Nanobody mutations against a DUF1971 domain-containing protein

The binder covers a largely hydrophobic face of β-strands, plus neighboring loops, on a DUF1971 domain-containing protein from an unclassified Symbiopectobacterium. Every structure and binding outcome here is computed, and none is measured.

Target sequence: MMISIPENYIHKYASTFWSHDSLPELVLGIHASKPGVYGSLSVMQGAVSYQVFSAADAPMPDSETRIEAGAFWVMTPDQWQRIAPLTEDSYFMIDFFADPEVKLQGFGLNKVLNVVERGIE

Starting nanobody (VHH): QVQLQESGGGLVQAGGSLRLSCAGSGRTSGILSMAWFRQAPGKEREFVSSIHLIIGETVYRDSVKGRFTIARDNAANAVYLQMNSLKPEDTAVYYCAAFDIRGQYTYWGQGTQVTVSS

Predicted complex (target, then binder):
């Protein structure tokens, strides 16, 4: 299945390259991008699992997709999602795209993801 | 639609150096990352290094960290792989890859042979 990022959308933000040990807490939990923000998950080494959930508090994913090195996956803005490294040697990153008219505010990942800081308390 | 041309491979003694180059041509506007992979006979292709063309960040497989350096030429869609302290285990065909992140395609070069003799 191939979902396309809209042709007029532009690159807004890139993560760093993440590993098994460097994945931020925001991405480890179930999260969503800000409205209208697409992600493109790129796997350079190893493999990752892309999981989709029906709700932010769903106990189980509705679907799970394995993405191998050299492959990509489009993360749509209307999904609750989680990324899980499947191998200790995984390297991957996300590039984010949105309509040129969208103004993203915040710092770092907060520009593109909804901040759900529930575990900090 | 994107063509990649590798150069710089060859035969070198252990401990030596080589510099690989990869030049991209054609419709390159969607390419956000470039990478090197390698494949030795009888083995699966493996990741070597990647560079993100917007933010300039690099990543390396553990076995080449400190010995290999990936860099880009800002004037062209080109990347280099400087390979120092080469070992016989680095012997492989090295492939350049260009990642069209938006279009979800990977473009591959034809490869260049690197042979490291003991």

Numbering is sequential along each chain and follows no antibody scheme. Each variant is made from, and compared with, the working design, meaning the best so far. Mutations are always in the binder.

Variant 1. L32W+S50P+I54L+V59L alters CDR1 and CDR2. L32 lies against target H11, D95 and F97, and V59 against target F17 and Y91. S50 grazes target F17 and M44, and I54 grazes target H11. Introduce these together and predicted binding declines. W32 lacks the D95 contact, and binder E57 loses its hydrogen bond to the target F17 backbone. These losses may outweigh several new contacts, but no single mutation can be blamed.

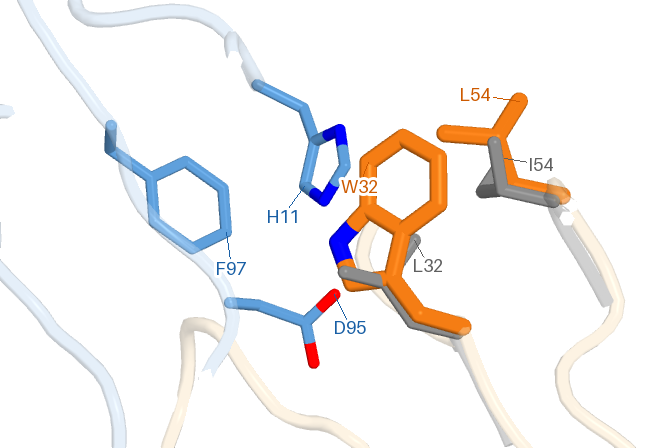
L32W and I54L beside target H11, D95 and F97, with old side chains gray, new ones orange and target residues blue. Dashes in these pictures mark polar contacts in a single prediction; the text goes by what most predictions agree on, which may be fewer bonds.

Variant 2. V59L alone enlarges the CDR2 valine that meets target F17 and Y91. In the model, it likely leaves complex formation unaffected. Leucine keeps both aromatic partners and also reaches target M44, apparently to little benefit.

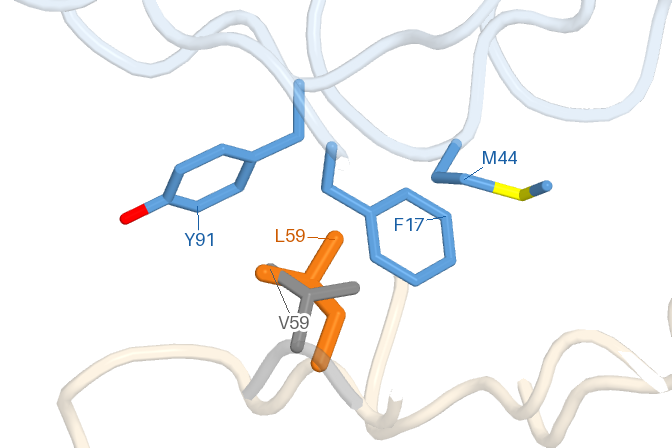
V59L beside target F17, M44 and Y91.

Variant 3. V59I adds a carbon to the same valine, beside target F17 and Y91. The modeled complex suggests essentially unchanged binding. Isoleucine retains both partners, and binder F47, S50 and I54 gain packing. The site seems to accept several aliphatic shapes, and V59 stays.

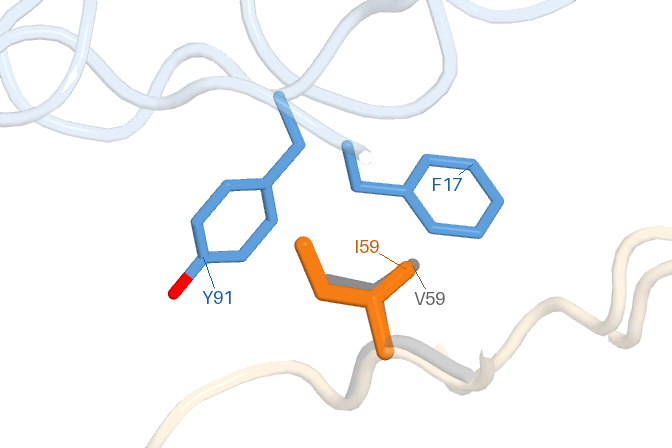
V59I with target F17 and Y91.

Variant 4. H52M replaces a CDR2 histidine that rests against target F17, M93 and D95 and hydrogen-bonds to D95. Introduce it and the result is a large decline in predicted binding. No reliable binding arrangement emerges. Methionine cannot donate a hydrogen bond to the carboxylate, which may be the cause.

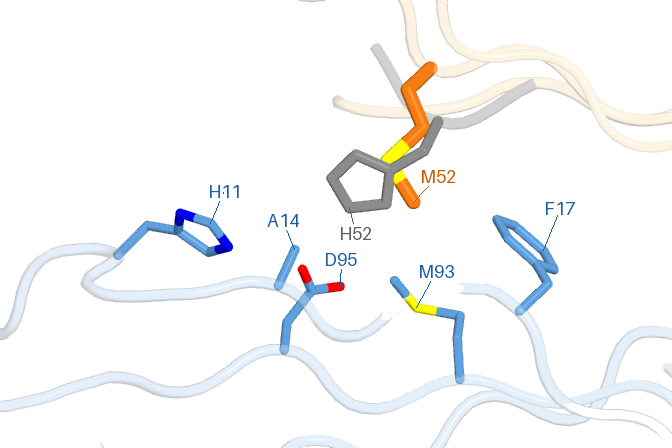
H52M with target F17, M93 and D95.

Variant 5. R102N shortens a CDR3 arginine that lies on target F97 and hydrogen-bonds to the backbone of target P6 and Y9. It is predicted to disfavor complex formation. Asparagine only brushes target I5, and the backbone of binder I101 loses its hydrogen bond to target S40. Reaching the target's N-terminal loop probably takes a longer donor.

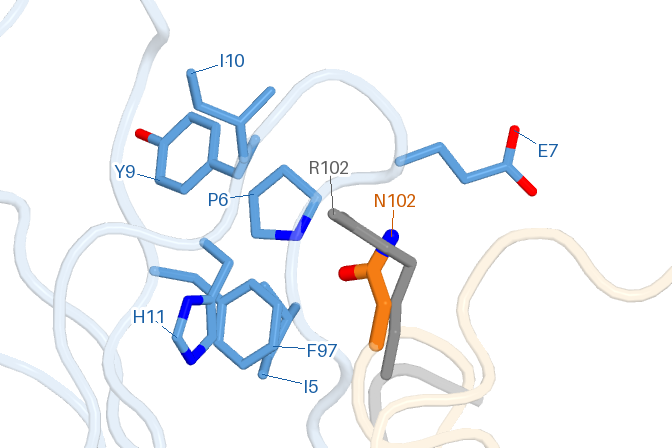
R102N near target I5, P6, Y9 and F97.

Variant 6. H52F puts a phenyl ring in place of the histidine that contacts target F17 and M93 and bonds to target D95. Modeling suggests much looser binding than the working design, and the binder cannot be placed with confidence. A ring alone seems insufficient, pointing again to histidine's polar nitrogens or compact shape.

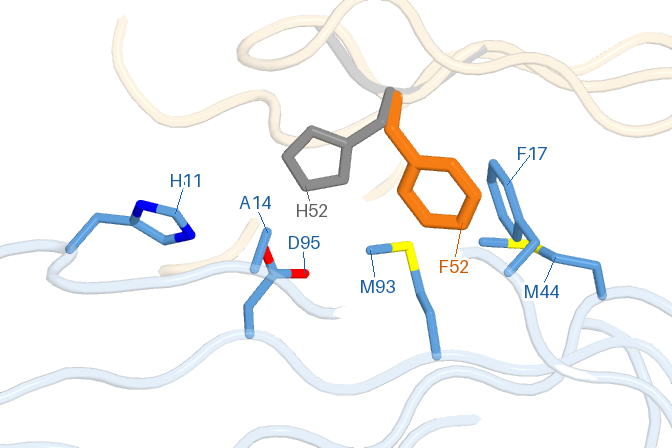
H52F, laid onto the earlier design's pose, with target F17, M93 and D95.

Variant 7. S33I changes a CDR1 serine that only skims target M44 and M93. Introduce it and predicted binding improves, making this the working design. Isoleucine settles against both methionines and target F17, probably filling a hydrophobic space that serine leaves open. Elsewhere, binder I54 gains packing with target H11, while binder I101 loses its backbone bond to target S40.

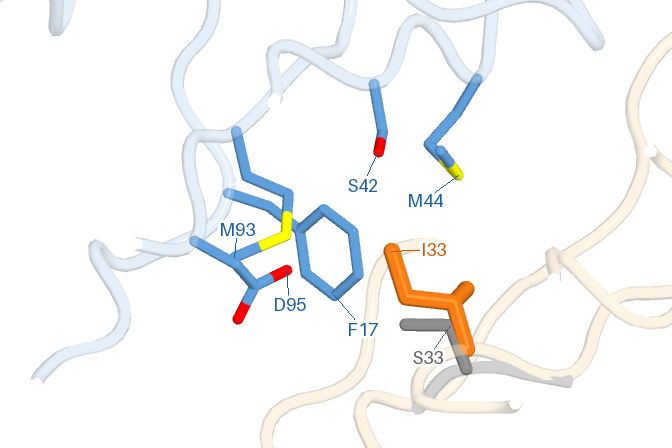
S33I among target F17, M44 and M93.

Variant 8. E57M removes a CDR2 carboxylate that sits against target T16 and F17 and hydrogen-bonds to the F17 backbone. It is expected to strongly disfavor complex formation. Methionine keeps the packing and adds target M93 but loses the bond, and binder I33 and H52 both lose contact with F17. The polar link may hold this region in register.

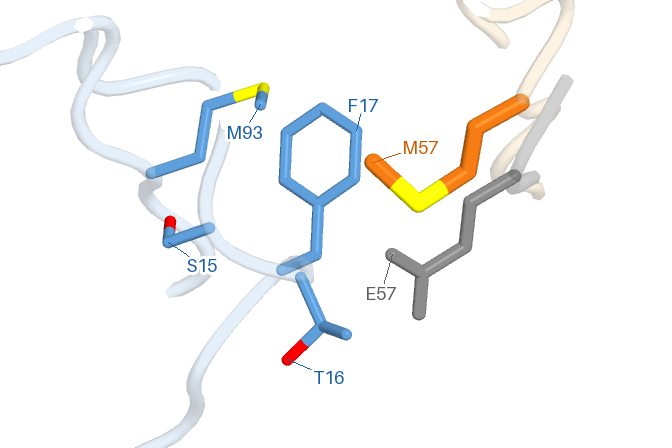
E57M beside target T16, F17 and M93.

Variant 9. I33V trims a carbon from the isoleucine touching target F17, M44 and M93. The modeled complex suggests looser binding. Valine retains only M44. Like serine, it seems too short to span the patch, and I33 stays.

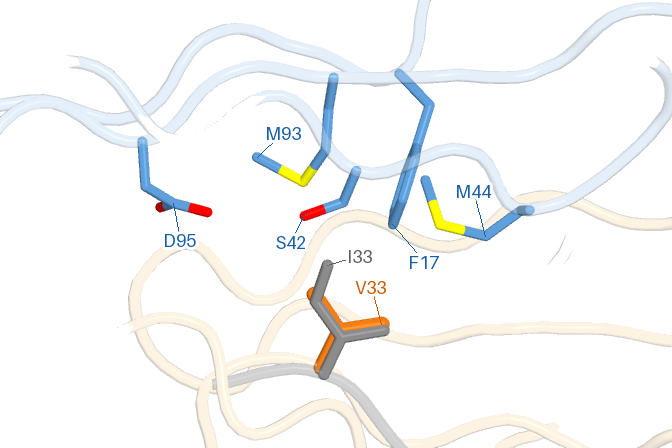
I33V among target F17, M44 and M93.

Variant 10. H52Y+I54N+E57D+Q104I changes CDR2 and CDR3. On the target, H52 meets F17, M93 and D95, I54 meets H11, E57 meets T16 and F17, and Q104 meets F72 and V74. Introduce the set and predicted binding falls steeply, leaving no dependable structure to inspect. Earlier results at position 52 make H52Y a suspect, though its effect is not isolated.

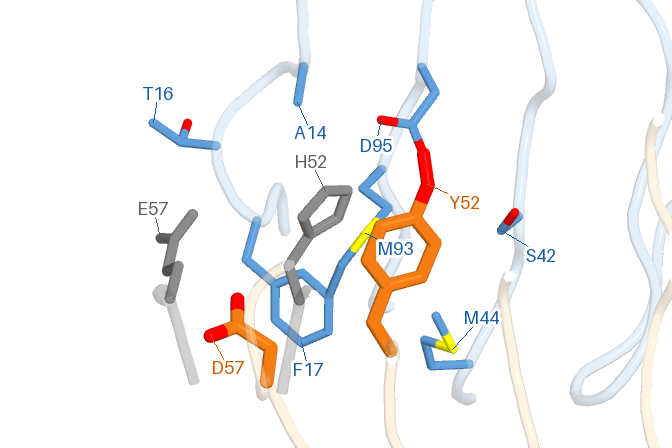
H52Y and E57D with target T16, F17, M93 and D95.

Variant 11. E57D alone shortens the acid that contacts target T16 and F17 and bonds to the F17 backbone. By the model's account, it likely favors complex formation, and it joins the working design. Aspartate preserves those interactions, while binder S50 now meets target M44 and binder H52 meets target A14. The shorter link may seat CDR2 closer, or give up less flexibility on binding.

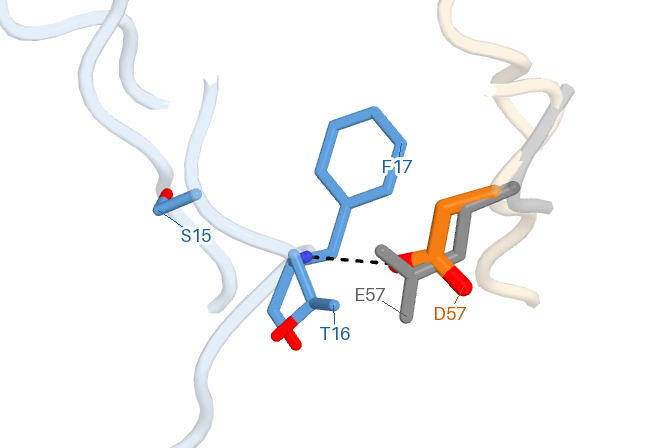
E57D beside target S15, T16 and F17.

Variant 12. I54L moves the branch point of a CDR2 side chain resting on target H11. The modeled complex suggests no real change in binding. Leucine makes the same contact, so the exact branching appears unimportant, and I54 stays.

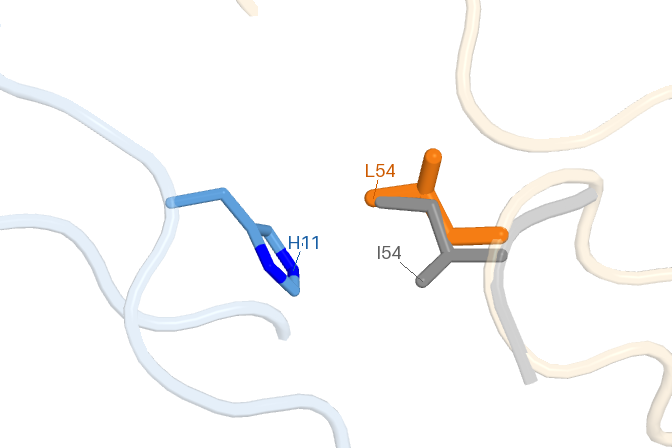
I54L with target H11.

Variant 13. I55L makes the same swap at the next residue, which lies against target A14. Introduce it and what follows is a decline in computed binding. Leucine still reaches A14, but binder H52 no longer does. Its shape may disturb the seating of the loop, though the contacts offer only this hint.

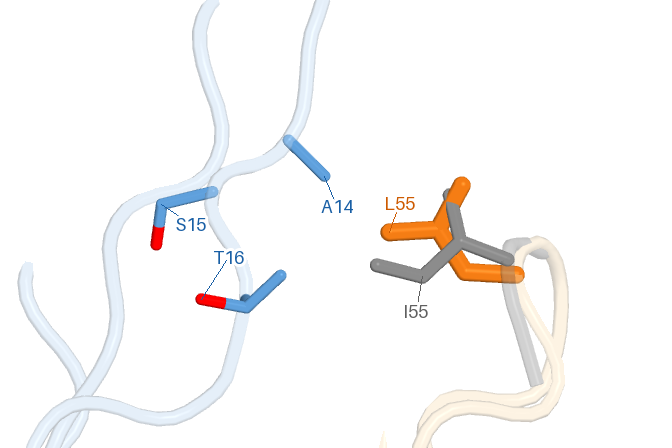
I55L near target A14, S15 and T16.

Variant 14. I55T replaces that isoleucine on target A14 with a smaller, polar residue. It is predicted to leave complex formation about the same, so I55 stays. Threonine just grazes A14, binder S50 loses its packing with target M44, and binder K65 loses its hydrogen bond to target Y91. The β-branching that threonine shares with isoleucine, and leucine lacks, may matter more than these contacts.

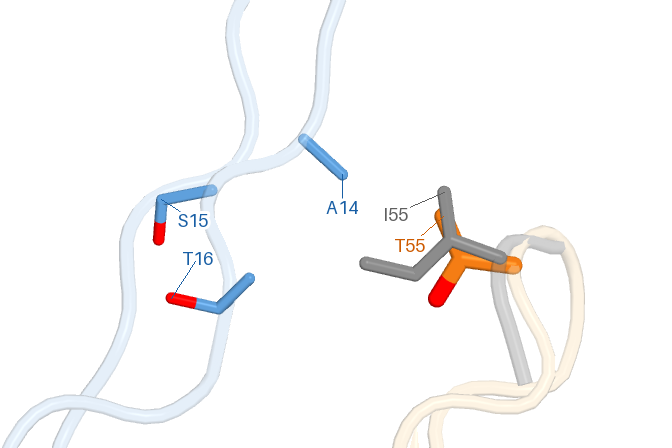
I55T near target A14, S15 and T16.

Variant 15. I31V+I55T+I101V+T106L spans all three CDRs. I31 has no steady target partner, I55 touches target A14, I101 touches target F97, and T106 hydrogen-bonds to the target G70 backbone. The modeled complex suggests tighter binding, and all four enter the working design. V31 still lacks a steady contact, V101 keeps F97, and L106 trades the G70 bond for packing. The contact losses seen with I55T recur. Since I55T alone is neutral, the gain probably involves the other mutations, but the contacts do not show which or why.

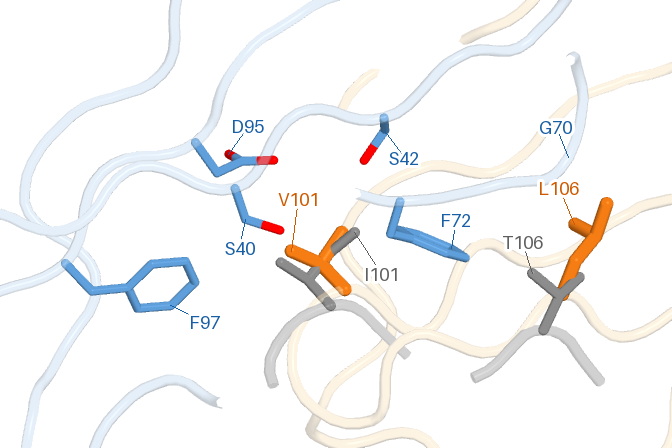
I101V and T106L with target G70, F72 and F97.

Variant 16. R102K exchanges the arginine that lies on target F97 and now bonds to the backbone of target P6, E7 and Y9. Introduce it and predicted binding hardly shifts, so R102 stays. Lysine loses the P6 bond, keeps the other interactions and packs against target I5 and E7. Binder Q104 gains a hydrogen bond to target S40 and contact with target W73. Unlike asparagine, either long, positive side chain seems able to reach the loop.

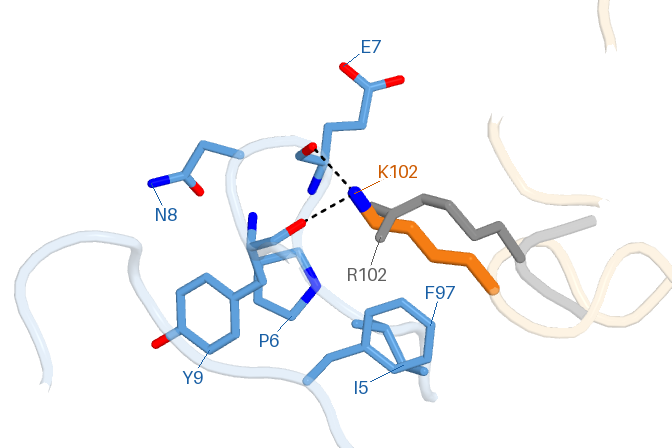
R102K near target I5, P6, E7, Y9 and F97.

Variant 17. I33Y+I54L+V59E+L106M changes four aliphatic residues. On the target, I33 now touches F17 and M93, I54 touches H11, V59 touches F17 and Y91, and L106 touches G70. The combination is expected to strongly disfavor complex formation. Y33 adds contacts with target M44 and D95, including a hydrogen bond to D95, but binder H52 loses packing with F17 and D95, and binder D57 with target T16. Tyrosine may crowd the histidine, or glutamate may suit its aromatic neighbors poorly, and the effects cannot be separated.

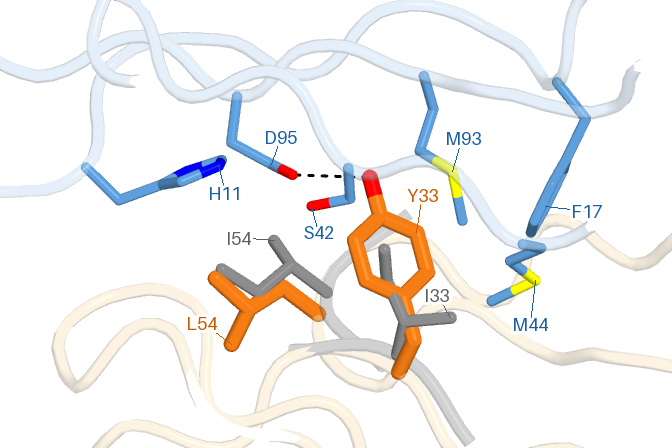
I33Y and I54L with target H11, F17, M93 and D95.

The best design overall is variant 15, which carries I31V+S33I+I55T+E57D+I101V+T106L. It is predicted to bind far better than the start, and its interface is modeled with confidence.

Final sequence: QVQLQESGGGLVQAGGSLRLSCAGSGRTSGVLIMAWFRQAPGKEREFVSSIHLITGDTVYRDSVKGRFTIARDNAANAVYLQMNSLKPEDTAVYYCAAFDVRGQYLYWGQGTQVTVSS

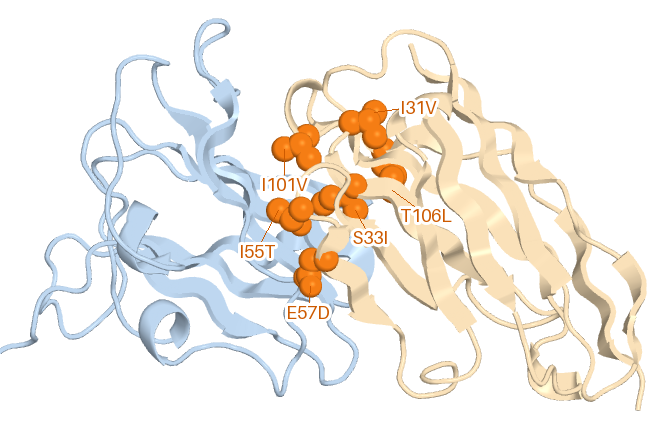
The whole final complex, with the target pale blue, the binder pale orange and the side chains that differ from the start as orange spheres.

The predictions favor a binder that covers target F17, M44 and M93 with fitted hydrophobic side chains while keeping the polar links around them. At binder position 33, isoleucine does better than serine or valine. Position 52 favors histidine, bonded to target D95. Position 57 favors an acid, preferably aspartate, directed at the target F17 backbone. Position 102 favors arginine or lysine, long enough to bond to the backbone of the target's N-terminal loop.

Elsewhere the models allow more choice: isoleucine or leucine at binder position 54, isoleucine or threonine at 55, and valine, leucine or isoleucine at 59. Binder V31, V101 and L106 are supported only as a group, and binder F47 and F99 contact target M44 but remain untested. The predictions argue against replacing H52, shrinking I33, putting leucine at 55 or a short side chain at 102, and trading the hydrogen bond at 57 for extra hydrophobic contact.